The target is the CRISPR-associated protein Cas2 from Roseobacteraceae.

Target sequence: MALFSITYDLVAEKDYDRLTDRLKELDTVKVQLSHWLLSADNSTIEVKDHLAGYIDEDDKLMVIEFSKKPAFTKAFQGTNNWLSRFF

Starting nanobody (VHH), numbered sequentially along the chain: QVQLVESGGRLVQTGGSLRLSCAASGDIFRLKYIGWFRQAPGKEREFVAAIPVLGRKIYYADSVAGRFTISRDNAKNTVALQMNSLKPEDTAIYYCAASDGKDFREAPDYWGQGTQVTVSS

Co-folded model of the target and the binder:
Amino acid sequence: MALFSITYDLVAEKDYDRLTDRLKELDTVKVQLSHWLLSADNSTIEVKDHLAGYIDEDDKLMVIEFSKKPAFTKAFQGTNNWLSRFF
Amino acid sequence: QVQLVESGGRLVQTGGSLRLSCAASGDIFRLKYIGWFRQAPGKEREFVAAIPVLGRKIYYADSVAGRFTISRDNAKNTVALQMNSLKPEDTAIYYCAASDGKDFREAPDYWGQGTQVTVSS
């Protein structure tokens, strides 16, 4: 089991729904406007390849695996609860 | 386009084991689930097992839970079904299936051609 930080820059308005609807189906939490955390039994490349199917070619996506509790000033509601499942 | 090719079906004795393999190719990264269905003679096709492309929640039909194990080898783009403690009622054509929609159990989007498993008494 691994934890991932997922960030994106989407160019077209309609791309929001495809990616964000998929992220809501997975074990995720939205922590900032274009930043989600994910728990999955996958490699970083597998996560990137899967999520890339939900964006357009000129959209940007980055996936970073992390193992230490992230630090932040503010995040969307639910972030601390989600993180407490793993730290 | 997604192509699924099953292999490994054969005749085995009751109590035996068998491993099925499904090779996936094409636009496989947008799939949500890959898994197995089976169809016995005179019966409707029924769900056996599903593994997520992304995540960890694996599903089994009650009739196979504890005896069958689904696994994924991402380096080879294959999904396997290990079948242990086989019974005559496990005799069926086994189909690899995949979904890019939410409801794999009711309506998989892609199907293989099937592989025959026969369990003799």
């Amino acid at each position: 089991m691994a934890l991932f930080s997922i960030t994106y820059d989407l160019v077209a308005e309609k791309d929001y729904d495809r990616l964000t609807d998929r992220l809501k189906e997975l074990d995720t939490v939205k922590v900032q406007l274009s930043h989600w955390l994910l728990s999955a039994d996958n490699s970083t490349i597998e996560v990137k390849d899967h999520l890339a199917g939900y964006i357009d070619e000129d959209d940007k996506l980055m996936v970073i695996e992390f193992s230490k509790k992230p630090a932040f000033t503010k995040a969307f509601q639910g972030t601390n609860n989600w993180l407490s499942r793993f730290f | 386009q997604v192509q699924l090719v099953e292999s490994g079906g054969r005749l085995v004795q009751t109590g035996g084991s068998l491993r099925l393999s499904c090779a996936a190719s094409g636009d496989i990264f947008r799939l949500k689930y890959i898994g197995w269905f089976r169809q016995a003679p005179g019966k409707e096709r029924e769900f056996v097992a599903a593994i997520p492309v992304l995540g960890r929640k694996i599903y089994y039909a009650d009739s196979v839970a504890g005896r069958f194990t689904i696994s994924r080898d991402n380096a080879k783009n294959t999904v396997a079904l290990q079948m242990n403690s086989l019974k005559p009622e496990d005799t069926a054509i086994y189909y690899c299936a995949a979904s890019d929609g939410k409801d794999f159990r009711e309506a998989p989007d892609y199907w293989g051609q099937g592989t025959q498993v026969t369990v003799s008494s």

All structures and changes in binding described here are predictions, not measurements.

If the binder undergoes L54->Y, its complex with the target is predicted to form far less readily. In the starting design, this CDR2 leucine nestles among the target's L26, N42, V47 and H50. The variant has no reliable placement on the target, so its contacts are unknown, but a rigid ring with a polar tip may be too much for this partly hydrophobic pocket. The starting sequence remains the working design.

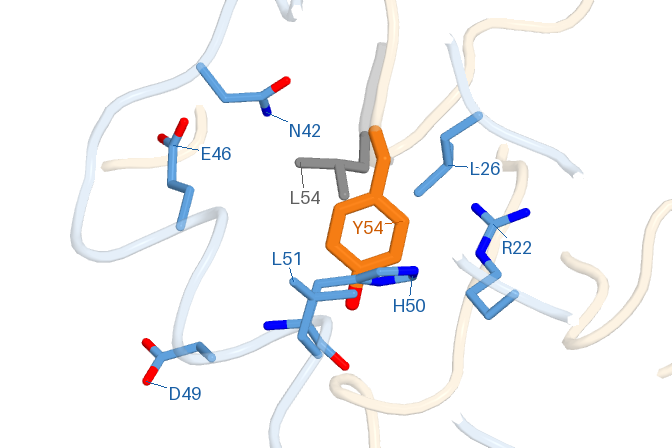
L54->Y laid onto the earlier design's pose near target L26, N42 and H50, with the old side chain gray, the new one orange and target residues blue. Here and below, any dashes link polar atoms that lie close in one sampled model; the text follows the consensus of the predictions, so the two can differ.

Predicted binding with K32->R and L54->F worsens sharply, and no convincing complex emerges. The binder's K32, in CDR1, forms a salt bridge with target E25 while lying against the positively charged R22. Arginine keeps the charge but brings a broader head group, and phenylalanine puts another ring at binder position 54. Either could crowd the interface, and neither swap is kept.

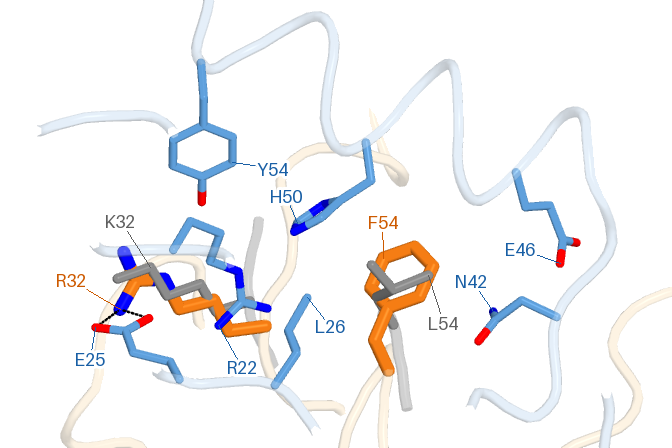
K32->R and L54->F, with target R22, E25, L26, N42 and H50.

With R30->G and G55->A, computed binding goes down steeply, leaving the binder's position uncertain. Binder R30 rests against target G53 and hydrogen bonds through its backbone to target Y54, while the backbone of binder G55 bonds to target N42. The swaps strip a side chain from CDR1 and add one in CDR2. Both alter the shapes a loop can adopt, which could disturb those bonds, but their effects cannot be separated.

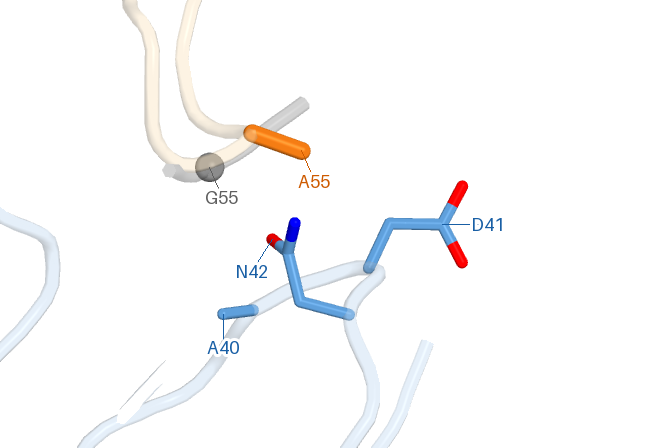
G55->A beside target A40, D41 and N42.

If the binder takes on K32->E and G55->Y, the complex is expected to form much less readily, and it cannot be modelled with confidence. Glutamate might pair with target R22, but it replaces the salt bridge to target E25 with a likely repulsion. Tyrosine adds a large ring where the binder's backbone approaches target N42. Either swap could explain the loss.

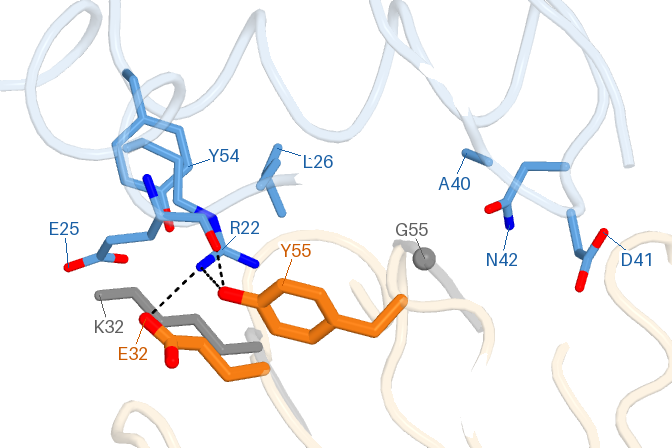
K32->E and G55->Y, with target R22, E25, D41 and N42.

Modelled binding with F29->H and R56->K improves. At binder position 29, histidine does what phenylalanine did, leaning on target D49 and making a backbone hydrogen bond to H50. At position 56, arginine lay against target M1 and D41 and hydrogen bonded to S39. Lysine gives up M1, keeps the others, and adds contact with A40 and a salt bridge to D27, though it too sits near the like-charged R85. Binder L54 also now reaches target L38 and L51.

The new charge pair and closer fit plausibly help, but neither swap can be credited alone. Both pass into the working design.

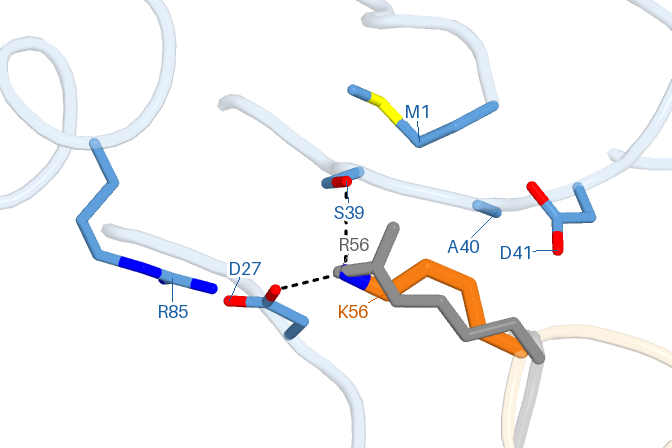
R56->K among target M1, D27, S39, A40, D41 and R85.

With V53->P, predicted binding drops heavily, and no dependable pose is found. Binder V53 engages the target through a backbone hydrogen bond to N42. Proline has no amide hydrogen and restricts backbone rotation, so it may break that bond or bend CDR2 just ahead of the residue that fills the pocket. Valine stays.

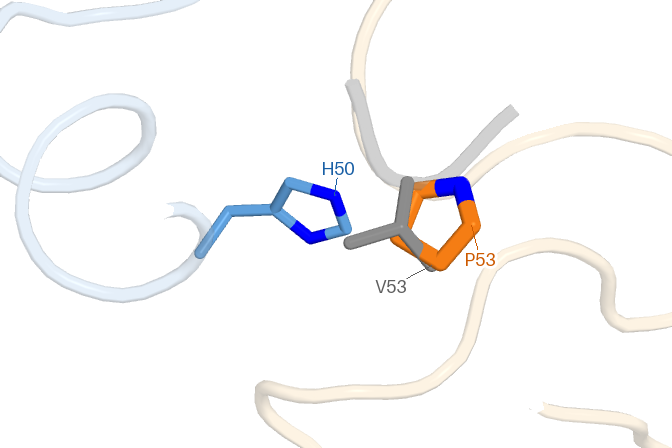
V53->P, shown with target H50.

If the binder undergoes L31->M and L54->T, its complex is predicted to form far less readily, with no clear docking position. Binder L31 contributes a backbone hydrogen bond to target H50, which methionine could in principle keep. Threonine at 54 brings a hydroxyl into the space lined by target L26, L38, V47 and L51. Burying a polar group there is a plausible cost, although the methionine may share the blame.

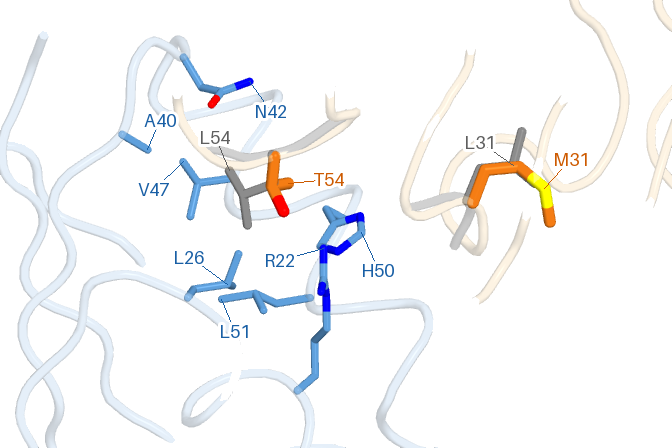
L31->M and L54->T laid onto the earlier design's pose, with target L26, N42, V47, H50 and L51.

Expected binding with K32->G worsens greatly, and the binder no longer settles reliably on the target. Glycine can supply neither the salt bridge to target E25 nor the contact with R22, and it may loosen CDR1. Since this swap comes alone, it suggests that the lysine is worth much more than any repulsion from R22 costs.

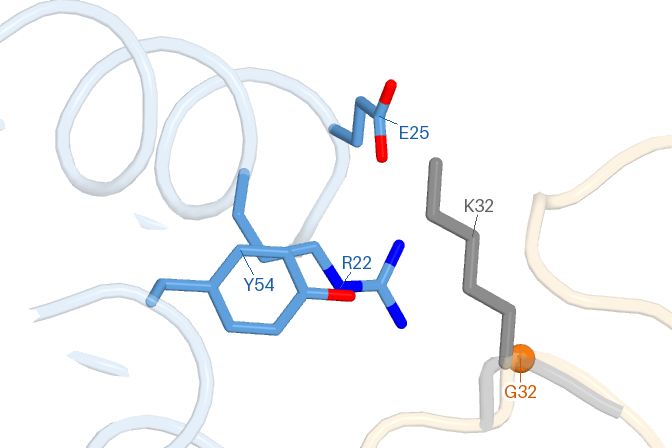
K32->G beside target R22, E25 and Y54.

With H29->S and G55->I, computed binding falls a long way, and the complex is too uncertain to yield contacts. Serine removes the ring that lies against target D49. In the working design, binder G55 hydrogen bonds through its backbone to target N42 and to the backbone of D41, a close approach that a branched side chain may obstruct. Alanine, tyrosine and isoleucine at 55 all accompany large losses, but always alongside another swap.

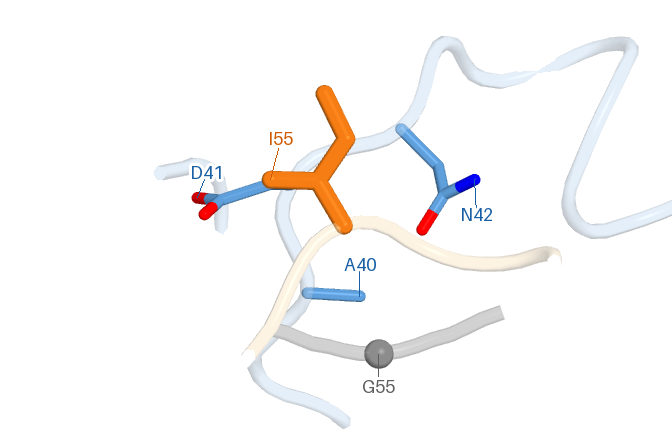
G55->I laid onto the earlier design's pose beside target A40, D41 and N42.

If the binder undergoes R30->I, the modelled complex forms less readily. Isoleucine still touches target G53 and retains the backbone bond to target Y54, but it cannot make the hydrogen bond that arginine's side chain gives to the G53 backbone. Binder L31 also loses its bond to target H50, and binder L54 its contact with target L51. Arginine therefore seems to help seat both loops, and it stays in the working design.

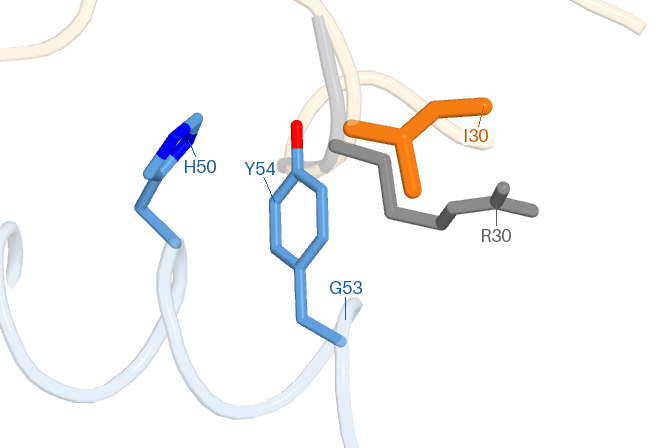
R30->I next to target H50, G53 and Y54.

Predicted binding with H29->S and K56->R worsens. Serine only grazes target D49, H50, G53 and Y54, without histidine's snug contact or backbone bond. Arginine at 56 keeps the salt bridge to target D27 and the hydrogen bond to S39, so lysine is not unique in making them, but contact with A40 disappears. Binder L54 withdraws from target L38 and L51, and binder R30 comes near the like-charged target R18. The fit appears looser overall, and either swap could be responsible.

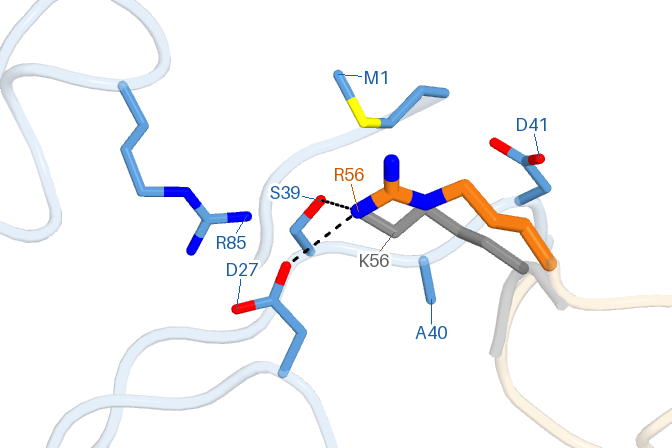
K56->R among target D27, S39, A40, D41 and R85.

With L54->G, expected binding goes down drastically, and no trustworthy pose remains. The binder's leucine touches target L26, L38, N42, V47, H50 and L51, and glycine has no side chain to offer them. An empty pocket and a more flexible CDR2 are the likely costs.

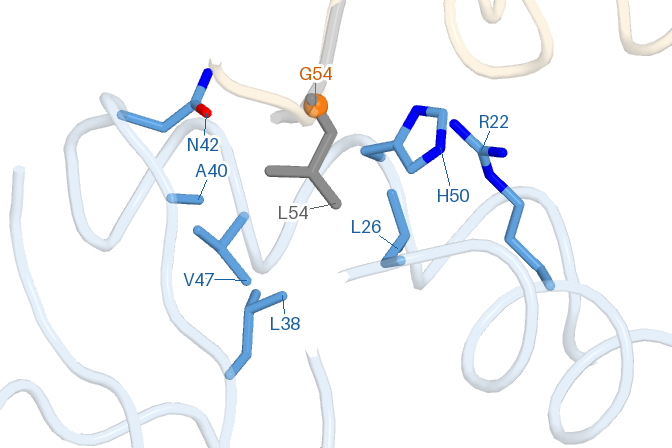
L54->G laid onto the earlier design's pose, with target L26, L38, N42, V47 and H50.

If the binder undergoes L54->A, the complex is predicted to form far less readily, again without a credible placement. Alanine avoids the extra flexibility of glycine, so the shared outcome points toward missing hydrophobic bulk. A lone methyl group probably covers too little of the surface around target L26 and H50.

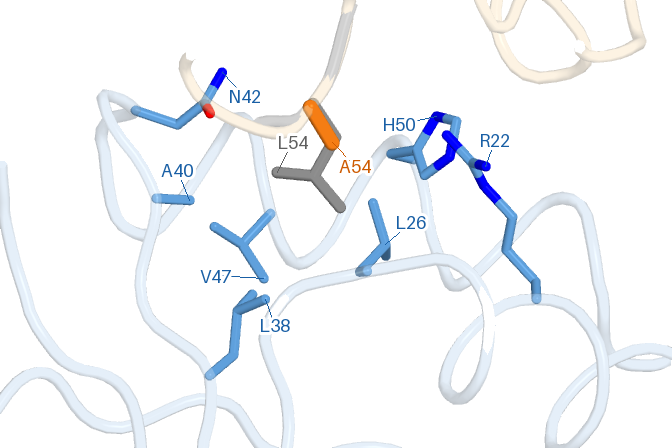
L54->A laid onto the earlier design's pose, with target L26, L38, N42, V47 and H50.

Computed binding with R30->M and V53->T worsens. Methionine stays against target G53 but loses arginine's hydrogen bonds to that residue and to target Y54. Threonine preserves valine's backbone bond to target N42. Binder R72, in the framework, gains a bond to the backbone of target D41, while binder G55 loses its own and binder L54 slips away from target L38 and L51. The result agrees with a need for arginine at 30, though threonine may contribute.

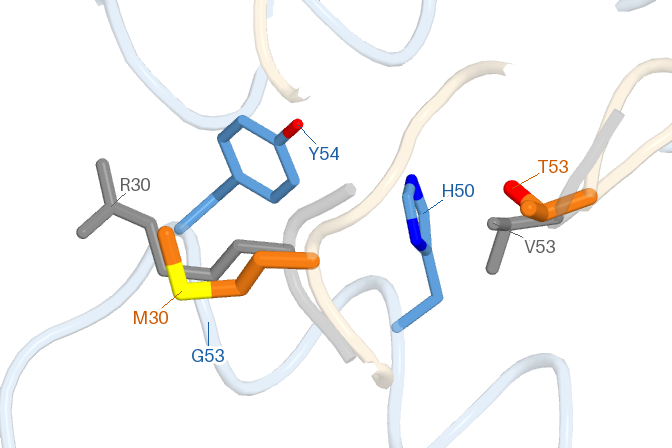
R30->M and V53->T, with target H50, G53 and Y54.

With L54->Q and K56->G, modelled binding goes down severely, and the binder's placement becomes unreliable. Glutamine offers a polar amide to the largely nonpolar surroundings of the leucine. Glycine removes the side chain that pairs with target D27 and bonds to S39. Both plausibly weaken CDR2's hold, and neither is carried forward.

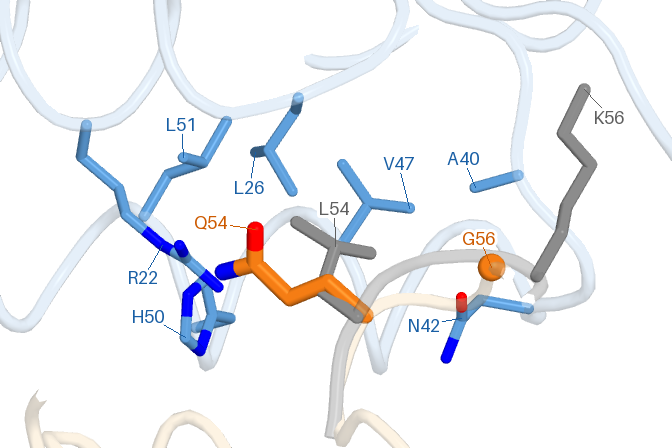
L54->Q and K56->G laid onto the earlier design's pose, with target L26, A40, N42, V47 and H50.

If the binder undergoes L54->V, its complex is predicted to form more readily. Valine keeps leucine's contacts with target L26, N42 and H50 but no longer reaches L38, V47 or L51, so the contacts alone do not explain the gain. Perhaps a compact, branched side chain covers enough of the pocket while letting the loop sit more comfortably. Valine joins the working design.

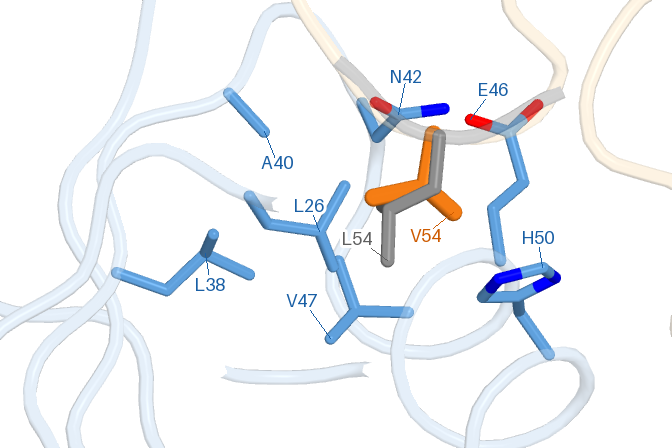
L54->V among target L26, L38, N42, V47 and H50.

This last variant is the best overall, carrying F29->H, L54->V and R56->K. Its predicted binding is far better than that of the starting design, and its interface is modelled with moderate confidence.

Final sequence: QVQLVESGGRLVQTGGSLRLSCAASGDIHRLKYIGWFRQAPGKEREFVAAIPVVGKKIYYADSVAGRFTISRDNAKNTVALQMNSLKPEDTAIYYCAASDGKDFREAPDYWGQGTQVTVSS

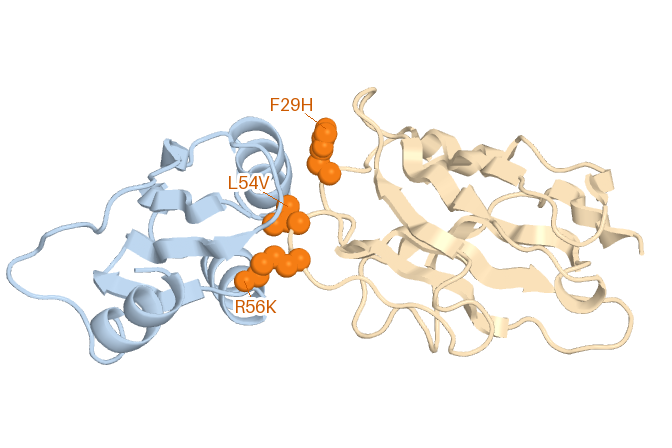
The whole final complex, with the target pale blue, the binder pale orange and the side chains changed by F29->H, L54->V and R56->K as orange spheres.

Against this target, the predictions favor a medium-sized, branched hydrophobic side chain at binder position 54, set against target L26, N42 and H50. Valine does best, followed by leucine. Glycine, alanine and tyrosine each fare very poorly alone, as do phenylalanine, threonine and glutamine in combination with other swaps. On either side, binder V53 and G55 make backbone bonds to the target's D41–N42 loop, so avoid proline at 53 and, on less direct evidence, any side chain at 55. Position 56 appears to want a positive side chain that reaches target D27 and S39, with lysine in the best design.

In CDR1, the predictions favor lysine at 32 to pair with target E25, and arginine over a hydrophobic residue at 30, beside target G53 and Y54. A ring at 29, histidine in the best design, seems to suit target D49 better than serine does. The backbones of binder residues 29 and 31 bond to target H50, and the framework's R72 completes the final interface with a salt bridge to target E46.